An aspartate in a loop of the target marks this binding site, and it is the kind of residue that gives the enzyme's family its name. The target is an aspartyl protease from Draconibacterium, or possibly one domain of it, and the binder is a 67-residue minibinder.

Target sequence: MRTKIPIDIIELESSNYHLILPTQFEGSETAYWVIDTGASKSVFDKNQAEFIWSEEEGTEELHAANMSEEPLKTSLGIIKPLFFGKLKVGNMKVALMDMDHINELYQKVSDYKICGLLGSDFLLKYNAVIDYKRRVLKLSE

Starting design: QEFEHSFSILFQLMLLAAKTFYLKNVKKKGKKKLTFEEFSSYLSSISGLSEKELKRLYRVFQKFFQQ

Structure prediction before any mutation:
């Protein structure tokens, strides 16, 4: 299956562009994600607990560009199924982090509240193509 | 003031969150610098960073936001 998800590009500070895309949890409002090609693991806001199906069977290692070889120590979660356009994604494993203070940053420049960051694990799994010209994320399986 | 473009989005967001905390709680109150203890206490409340990672992040924070 192939799907295209619209991307909104916002500037948090001078030359700091972040790519935001909409997803849909069943029976809920749109949930927004930021693309993070520099992170090995996708992250979800632990404070949005209504979308977390199960929490934690160990400590997950999170590696981000320019953080050292010591990974973040954080809990794991599995989030409820959600739609990236027509693509239904189930049993998505995520690192759980408190994103309240991060969302304060986004609230200063936009109306977005983000639910998480899409890392390389997701982007590789779904063969992601970021199309800046057409402002879409292309996913396939 | 130029921000490093090679950082992950997560790393950039943590630096920007620390900057906001600094401006609201340290500089506004007449202090000139956020200590590592204050910095690490704040960021550890929102992340599971090790002390080594927090020190590295603090060095970047000092360079760009406390100079």
């Amino acid at each position: 299956m192939r799907t295209k998800i619209p991307i909104d590009i916002i500037e948090l500070e001078s030359s700091n562009y972040h790519l935001i895309l909409p997803t849909q949890f069943e029976g809920s409002e749109t949930a927004y994600w930021v693309i993070d090609t520099g992170a090995s693991k996708s992250v979800f806001d632990k404070n949005q607990a209504e979308f977390i199906w199960s929490e934690e069977e160990g400590t997950e290692e999170l590696h981000a560009a320019n953080m050292s070889e010591e990974p973040l120590k954080t809990s794991l979660g599995i989030i409820k199924p959600l739609f990236f356009g027509k693509l239904k994604v189930g049993n998505m494993k995520v690192a759980l982090m408190d994103m309240d203070h991060i969302n304060e940053l986004y609230q200063k420049v936009s109306d977005y509240k983000i639910c998480g960051l899409l890392g390389s694990d997701f982007l590789l799994k779904y063969n992601a193509v970021i199309d800046y010209k057409r402002r879409v994320l292309k996913l396939s399986e | 003031q130029e921000f490093e473009h090679s950082f992950s989005i997560l790393f950039q967001l943590m630096l920007l969150a620390a900057k906001t905390f600094y401006l609201k709680n340290v500089k506004k109150k007449g202090k000139k610098k956020l200590t590592f203890e204050e910095f690490s206490s704040y960021l550890s409340s929102i992340s599971g960073l090790s002390e080594k990672e927090l020190k590295r992040l603090y060095r970047v924070f000092q360079k760009f936001f406390q100079q």

At the start, I9 and L10 in the binder's first helix make backbone hydrogen bonds to that aspartate, target D36. The second helix rests against target H101, and the third lies by target S68 and E70. Every structure here is a model, and every statement about binding is a prediction computed from it rather than a measurement. Each step changes the parent, meaning the best design so far.

## Step 1: F7Q+K52N

What happens when amides replace a loop phenylalanine and a third-helix lysine?

Result: Predicted affinity holds about level with F7Q+K52N, and the parent stays. Binder F7 lies against target N66, whereas glutamine finds no lasting partner. N52 keeps the contact with target E70 and adds a hydrogen bond, while binder M14 gains contact with target I102. Gains and losses may cancel.

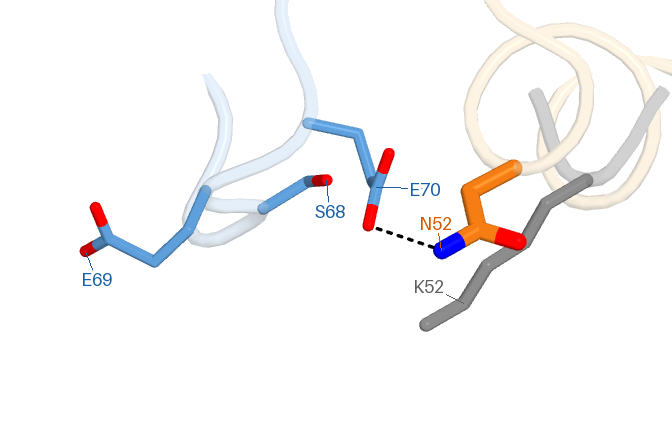
K52N near target S68 and E70, with the old side chain gray, the new one orange and target residues blue. Throughout, dashed lines are the polar contacts of just the one model drawn; the text goes by what most predictions agree on, which may be fewer bonds.

## Step 2: F11M+I46E

How does the binder fare with methionine in its first helix and an acid in its second?

Result: F11M+I46E is predicted to bind about as well as the parent and is not kept. Position 11 loses its packing on target M67, and position 46 trades target H101 for glancing contact with M97 and D98. The contacts do not explain why these losses cost so little.

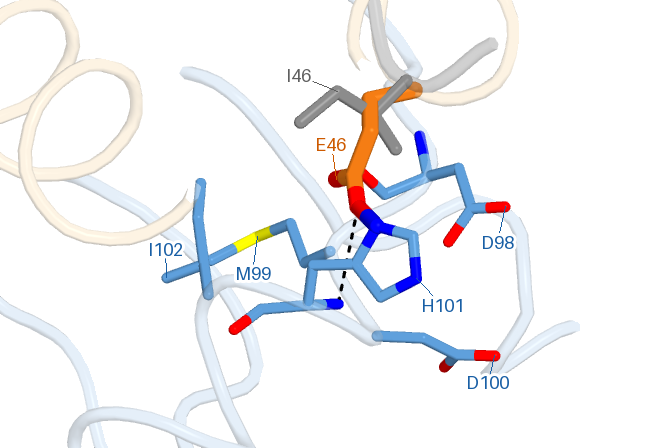
I46E beside target D98, H101 and I102.

## Step 3: E53D

Does it matter if an acid in the third helix becomes one carbon shorter?

Result: E53D is expected to leave affinity much the same, so the parent stands. Glutamate's hydrogen bond to target S68 gives way to aspartate resting on M67, and binder L16 picks up target L12. That hydrogen bond appears replaceable.

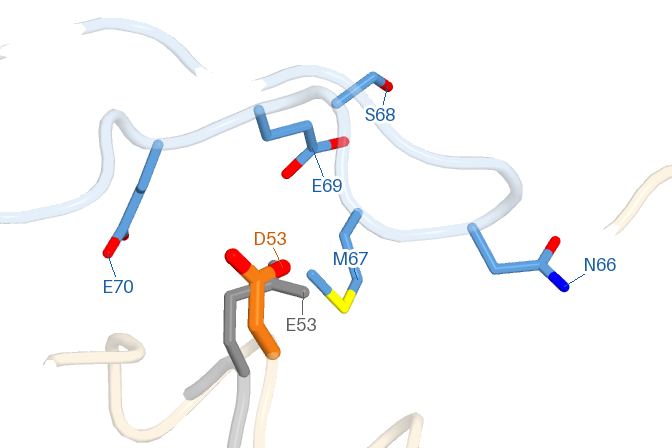
E53D alongside target residues N66 through E70.

## Step 4: F7W+F11L

What if one phenylalanine grows into tryptophan while another becomes leucine?

Result: F7W+F11L makes no clear difference to predicted binding and is set aside. W7 meets target N66 just as phenylalanine does. L11 retains target M67 and adds A64, and binder E53 settles against target E70. Additional contacts need not mean a better interface.

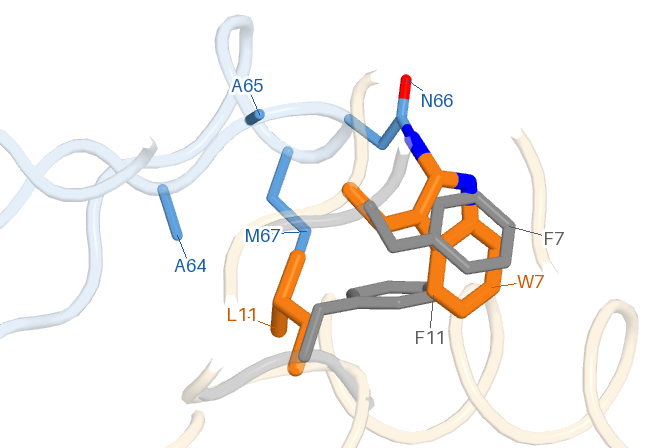
F7W+F11L with target A64, N66 and M67.

## Step 5: F7L+I9M

What comes of leucine in the loop and methionine beside the target's aspartate?

Result: F7L+I9M is predicted to bind worse and is dropped. In the parent, F7 touches target N66, and I9 nestles against H18 and D36. The changed binder cannot be placed reliably, so there are no new contacts to read, and this step alone cannot separate the changes.

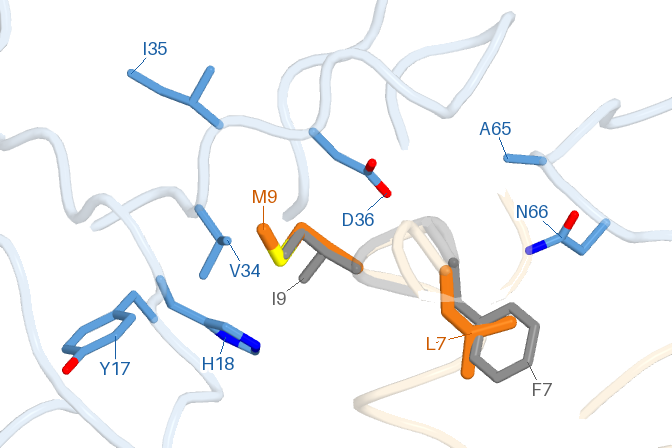
F7L+I9M near target H18, D36 and N66.

## Step 6: S8R+Y42R

How does the site respond to arginines in the loop and the second helix?

Result: Predicted affinity falls with S8R+Y42R, and the parent remains. The small S8 sits against target G38, and the ring of Y42 against target H101. With both arginines, the model finds no dependable arrangement. Either long, charged side chain might be hard to accommodate.

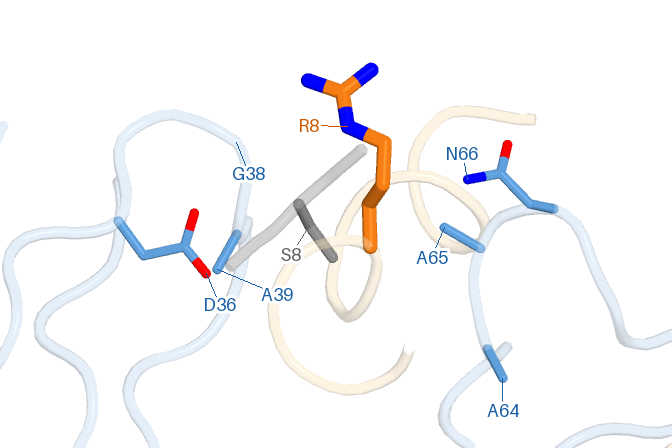
S8R by target D36, G38 and A39.

## Step 7: I9M

What does methionine at position 9 do by itself?

Result: I9M is expected to reduce affinity and is not adopted. Isoleucine's packing on target H18 and D36 and its backbone hydrogen bond give way to an uncertain placement of the binder. This change therefore does harm without F7L, perhaps because methionine is too long or flexible for the space.

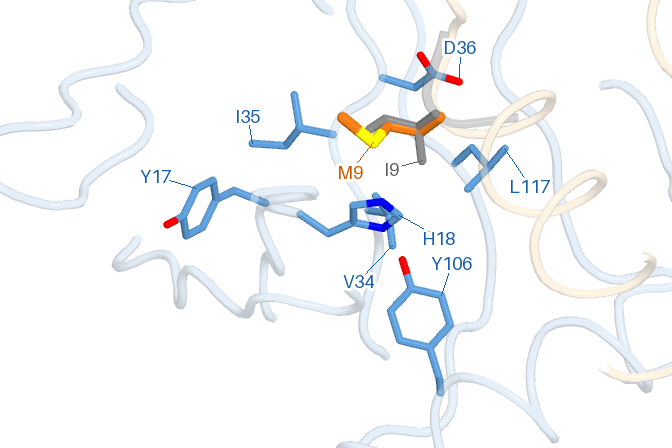
I9M among target H18, V34, D36 and L117.

## Step 8: T20E

What follows when a first-helix threonine becomes glutamate?

Result: T20E is predicted to bind better and becomes the parent. Threonine only grazes target L105 and K108, but the longer, negative glutamate forms a salt bridge with K108. Binder S8 also gains contact with target A39. The bridge plausibly outweighs the cost of bringing E20 near another acid, target E13.

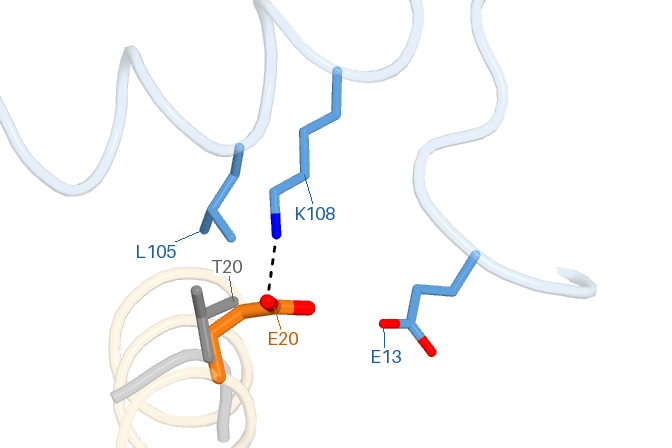
T20E with target E13, L105 and K108.

## Step 9: K24W+L49V

What about tryptophan for a first-helix lysine, together with valine for a loop leucine?

Result: K24W+L49V is predicted to destabilize the complex and is discarded. It removes a positive charge close to target K108, though W24 makes no steady contact. V49 sits against target L72, which leucine only brushes in this parent, and binder S47 gains target M97. These contacts look helpful and leave the decline unexplained.

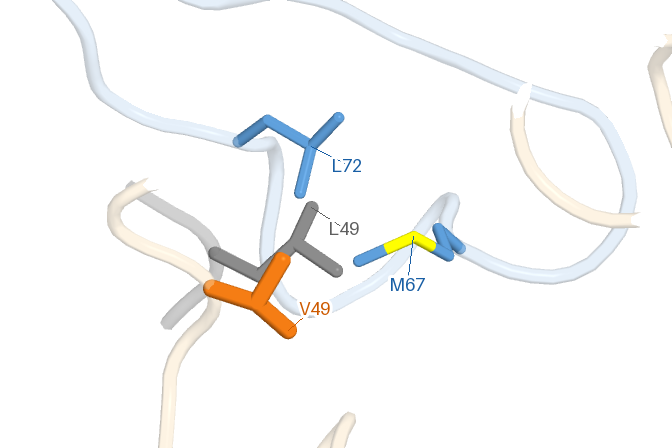
L49V near target M67 and L72.

## Step 10: S45K

Does lysine in place of a second-helix serine make a difference?

Result: With S45K, predicted affinity is essentially unchanged, and the parent stays. Serine has no stable partner, and lysine only skims target D98 as the binder shifts. Opposite charges come near each other here without forming a salt bridge.

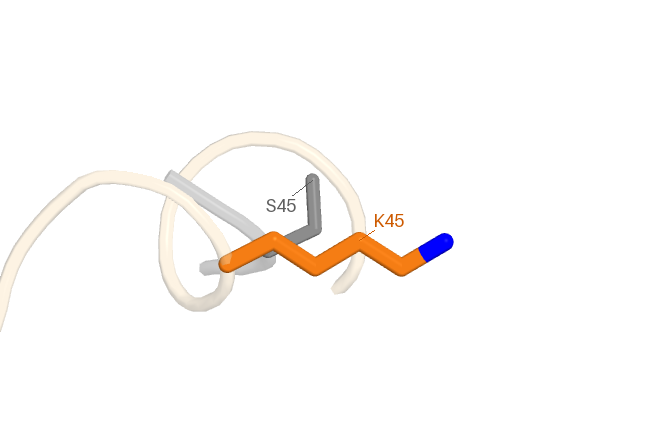
S45K, with no target residue close enough to draw.

## Step 11: H5G+I46M

What happens with glycine in the opening loop and methionine in the second helix?

Result: Predicted affinity rises sharply with H5G+I46M, and both changes join T20E in the parent. Position 5 has no steady target contact before or after. Where I46 leans on target H101, M46 makes a backbone-to-backbone hydrogen bond with target D98.

The binder also repositions: I9 gains target L117, S47 gains target M97, and E20 is no longer close to the like charge of target E13. Since the new hydrogen bond uses no side-chain atoms, the benefit may come from a better overall seating. Neither change is tested alone, so neither can claim the credit.

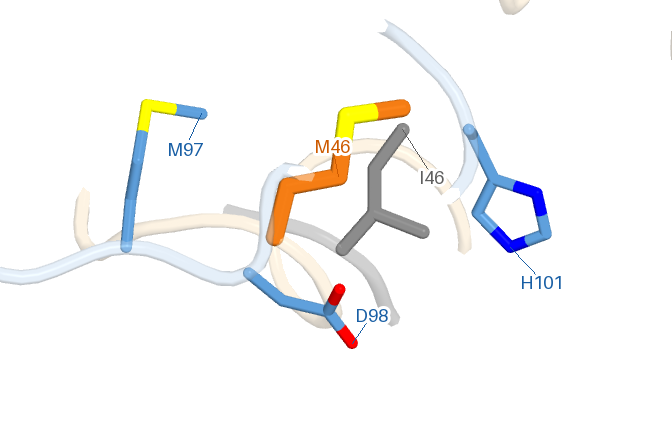
I46M beside target M97, D98 and H101.

## Step 12: M14E+Y42F

Suppose a first-helix methionine becomes an acid and the second-helix tyrosine loses its hydroxyl: what then?

Result: M14E+Y42F is expected to be a much weaker binder and is not kept. Position 14 loses its light touch on target M97, and F42 scarcely reaches target H101. The binder moves, undoing the contacts of its I9, M46 and S47 with target L117, D98 and M97, respectively. Losing that seating may explain the drop.

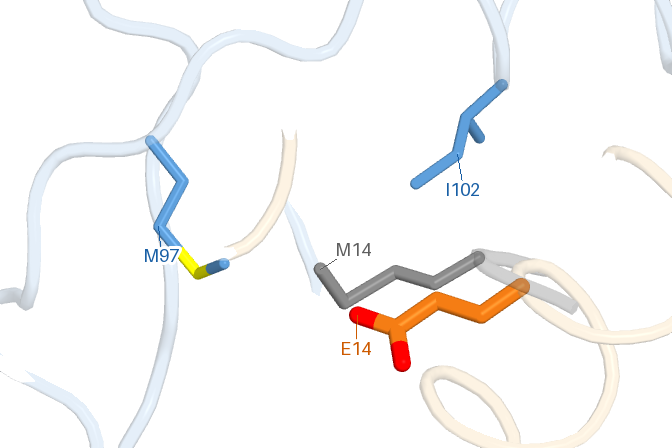
M14E near target M97 and I102.

## Step 13: L16I+E20F

How do isoleucine and an aromatic ring fare along the first helix?

Result: L16I+E20F is predicted to bind far worse, so the parent stands. Position 16 still contacts target E13 and L105. F20 lies against target L105 but cannot form the salt bridge, and the shifted binder brings its K24 near target K108. Exchanging attraction for repulsion is a likely cause, though L16I may contribute.

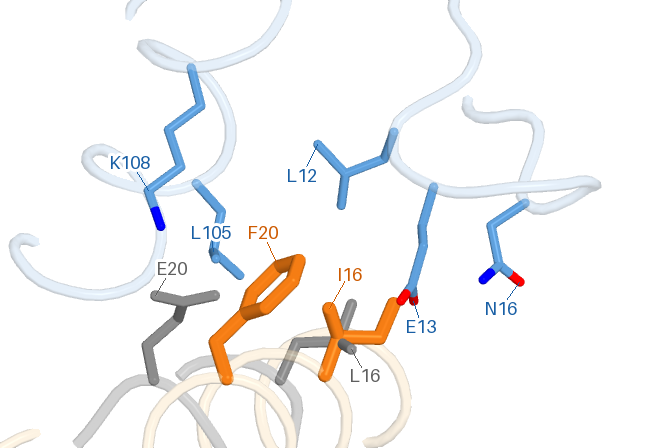
L16I+E20F with target E13, L105 and K108.

## Step 14: I9V

What does a smaller side chain do at position 9?

Result: I9V leaves predicted binding about where it is, and the parent keeps isoleucine. Valine preserves the packing on target H18, D36 and L117, along with the backbone hydrogen bond to D36. Valine and isoleucine both branch next to the backbone, unlike methionine, which suggests that this compact shape suits the site.

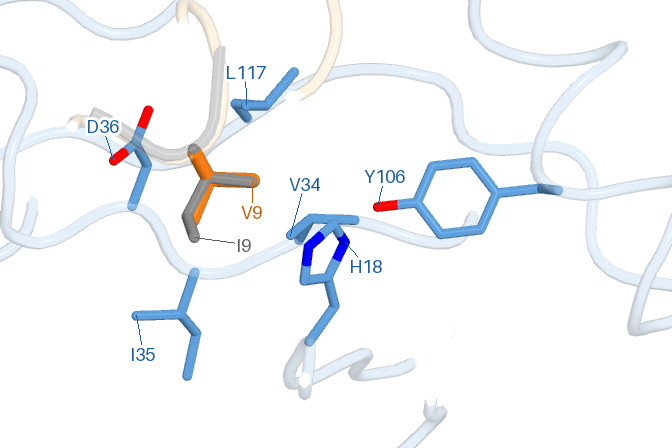
I9V among target H18, D36 and L117.

## Step 15: I9M+E53Y

How does methionine at position 9 behave in the current parent, paired with a third-helix tyrosine?

Result: Predicted affinity falls steeply with I9M+E53Y, and the pair is dropped. The parent's I9 engages target H18, D36 and L117, while its E53 by now has no steady partner. The variant has no trustworthy placement. Step 7 makes I9M the likelier cause, without clearing E53Y.

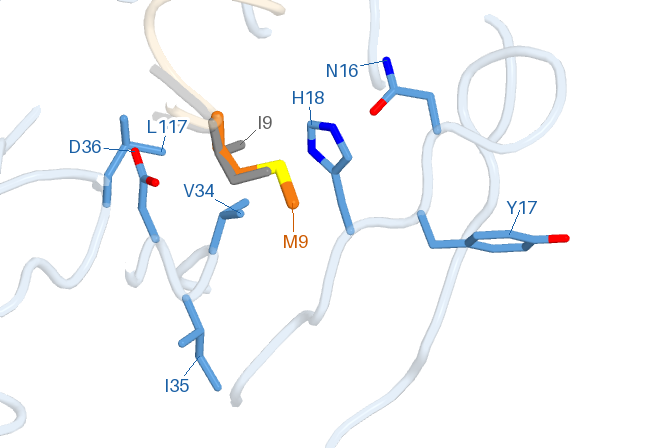
I9M near target H18, I35, D36 and L117.

## Step 16: M14V

What if valine replaces the methionine at position 14?

Result: M14V is predicted to destabilize the complex greatly and is rejected. Methionine's faint contact with target M97 disappears, as does the packing of binder S47 on that residue. These losses seem small for such an effect. Since glutamate here also accompanies a large drop, a long, nonpolar side chain may help support the binder's shape or seating.

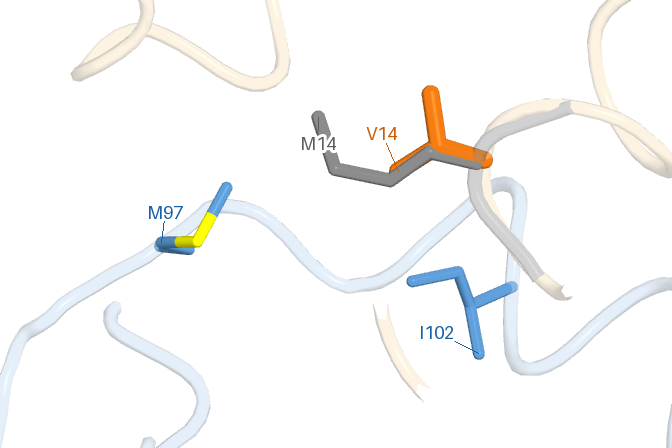
M14V beside target M97 and I102.

## Step 17: Q12N

Does shortening an amide in the first helix matter?

Result: Q12N is expected to be a comparable binder, and the parent is retained. Glutamine at this stage only brushes target N16 and H18, and asparagine brushes N16 alone. There seems to be little to lose.

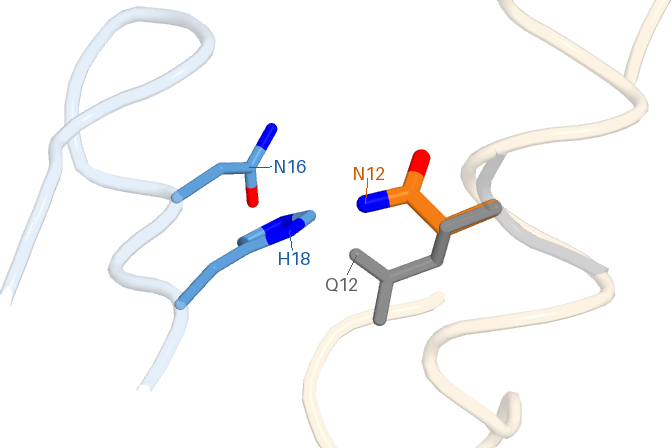
Q12N with target N16 and H18.

## Step 18: E20L+K52T

What comes of leucine for the glutamate at position 20 and threonine for a third-helix lysine?

Result: E20L+K52T is expected to reduce affinity severely and is set aside. L20 rests on target L105 and K108 without a salt bridge, while T52 grazes target E70 where lysine has no steady contact. The binder shifts, its F7 gaining target M67 and its F11 gaining A64 and M67. As in step 13, nonpolar packing seems a poor substitute for the charge pair, although neither step isolates position 20.

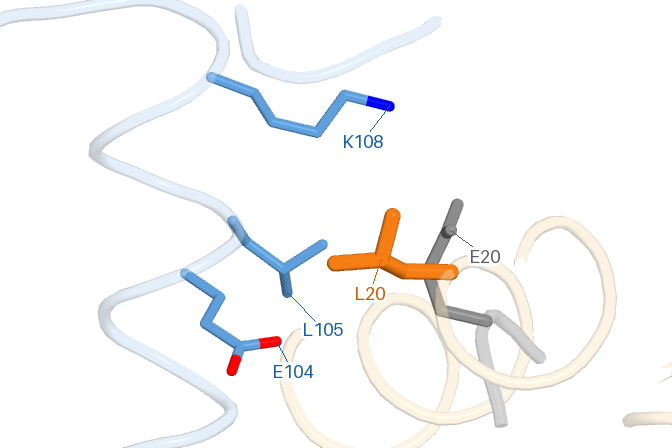
E20L near target E104, L105 and K108.

## Step 19: Q12R+Y42F

What happens with arginine in the first helix and phenylalanine in the second?

Result: Q12R+Y42F is predicted to stabilize the complex, and both changes are carried forward. The longer arginine turns a marginal contact with target N16 into a hydrogen bond, and F42 lies against target H101 as tyrosine does. The new bond is a plausible source of the gain, but Q12R is not tested alone. That Y42F is tolerated here also points toward M14E as the trouble in step 12.

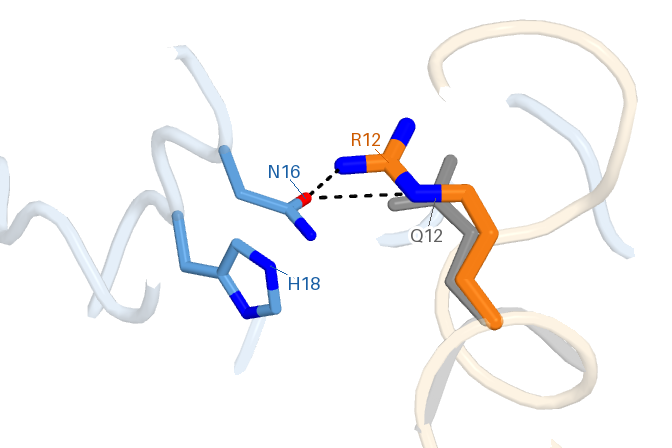
Q12R beside target N16 and H18.

## The final design

The best design overall carries H5G+Q12R+T20E+Y42F+I46M. It is predicted to bind far better than the start, with a confidently modelled interface.

Final sequence: QEFEGSFSILFRLMLLAAKEFYLKNVKKKGKKKLTFEEFSSFLSSMSGLSEKELKRLYRVFQKFFQQ

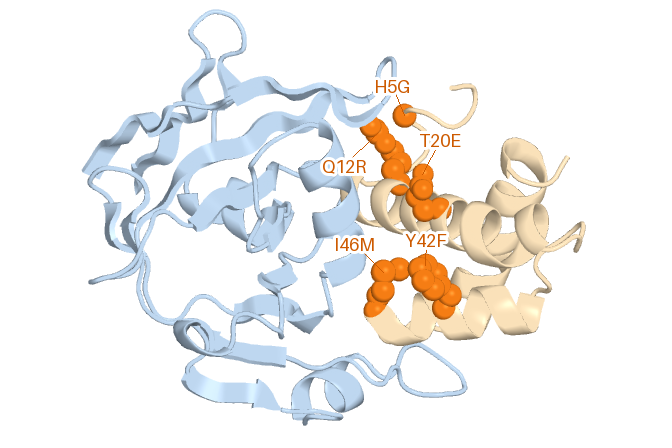
The whole final complex, with the target pale blue, the binder pale orange and side chains that differ from the start as orange spheres.

## What does this target want?

The predictions favor a first helix whose I9 and L10 offer backbone hydrogen bonds to target D36 and nonpolar side chains to target L117. Position 9 suits isoleucine or valine. Nearby, the binder's small S8 fits against target G38 and A39, its L13 against H18, I102 and Y106, and its L16 against E13 and L105.

Around this core, the models favor glutamate at binder position 20 for target K108, arginine at 12 for target N16, and an aromatic ring at 42 for target H101. Methionine at 46, introduced together with glycine at 5, goes with a backbone hydrogen bond to target D98. Methionine at 14 is worth keeping despite its slight contact.

The predictions argue against methionine at 9, valine at 14 and probably an acid there too. They also disfavor the pairs that make position 20 nonpolar, as well as S8R+Y42R and K24W+L49V. Changes facing target residues 64 to 70 bring no clear predicted gain, even when they add contacts.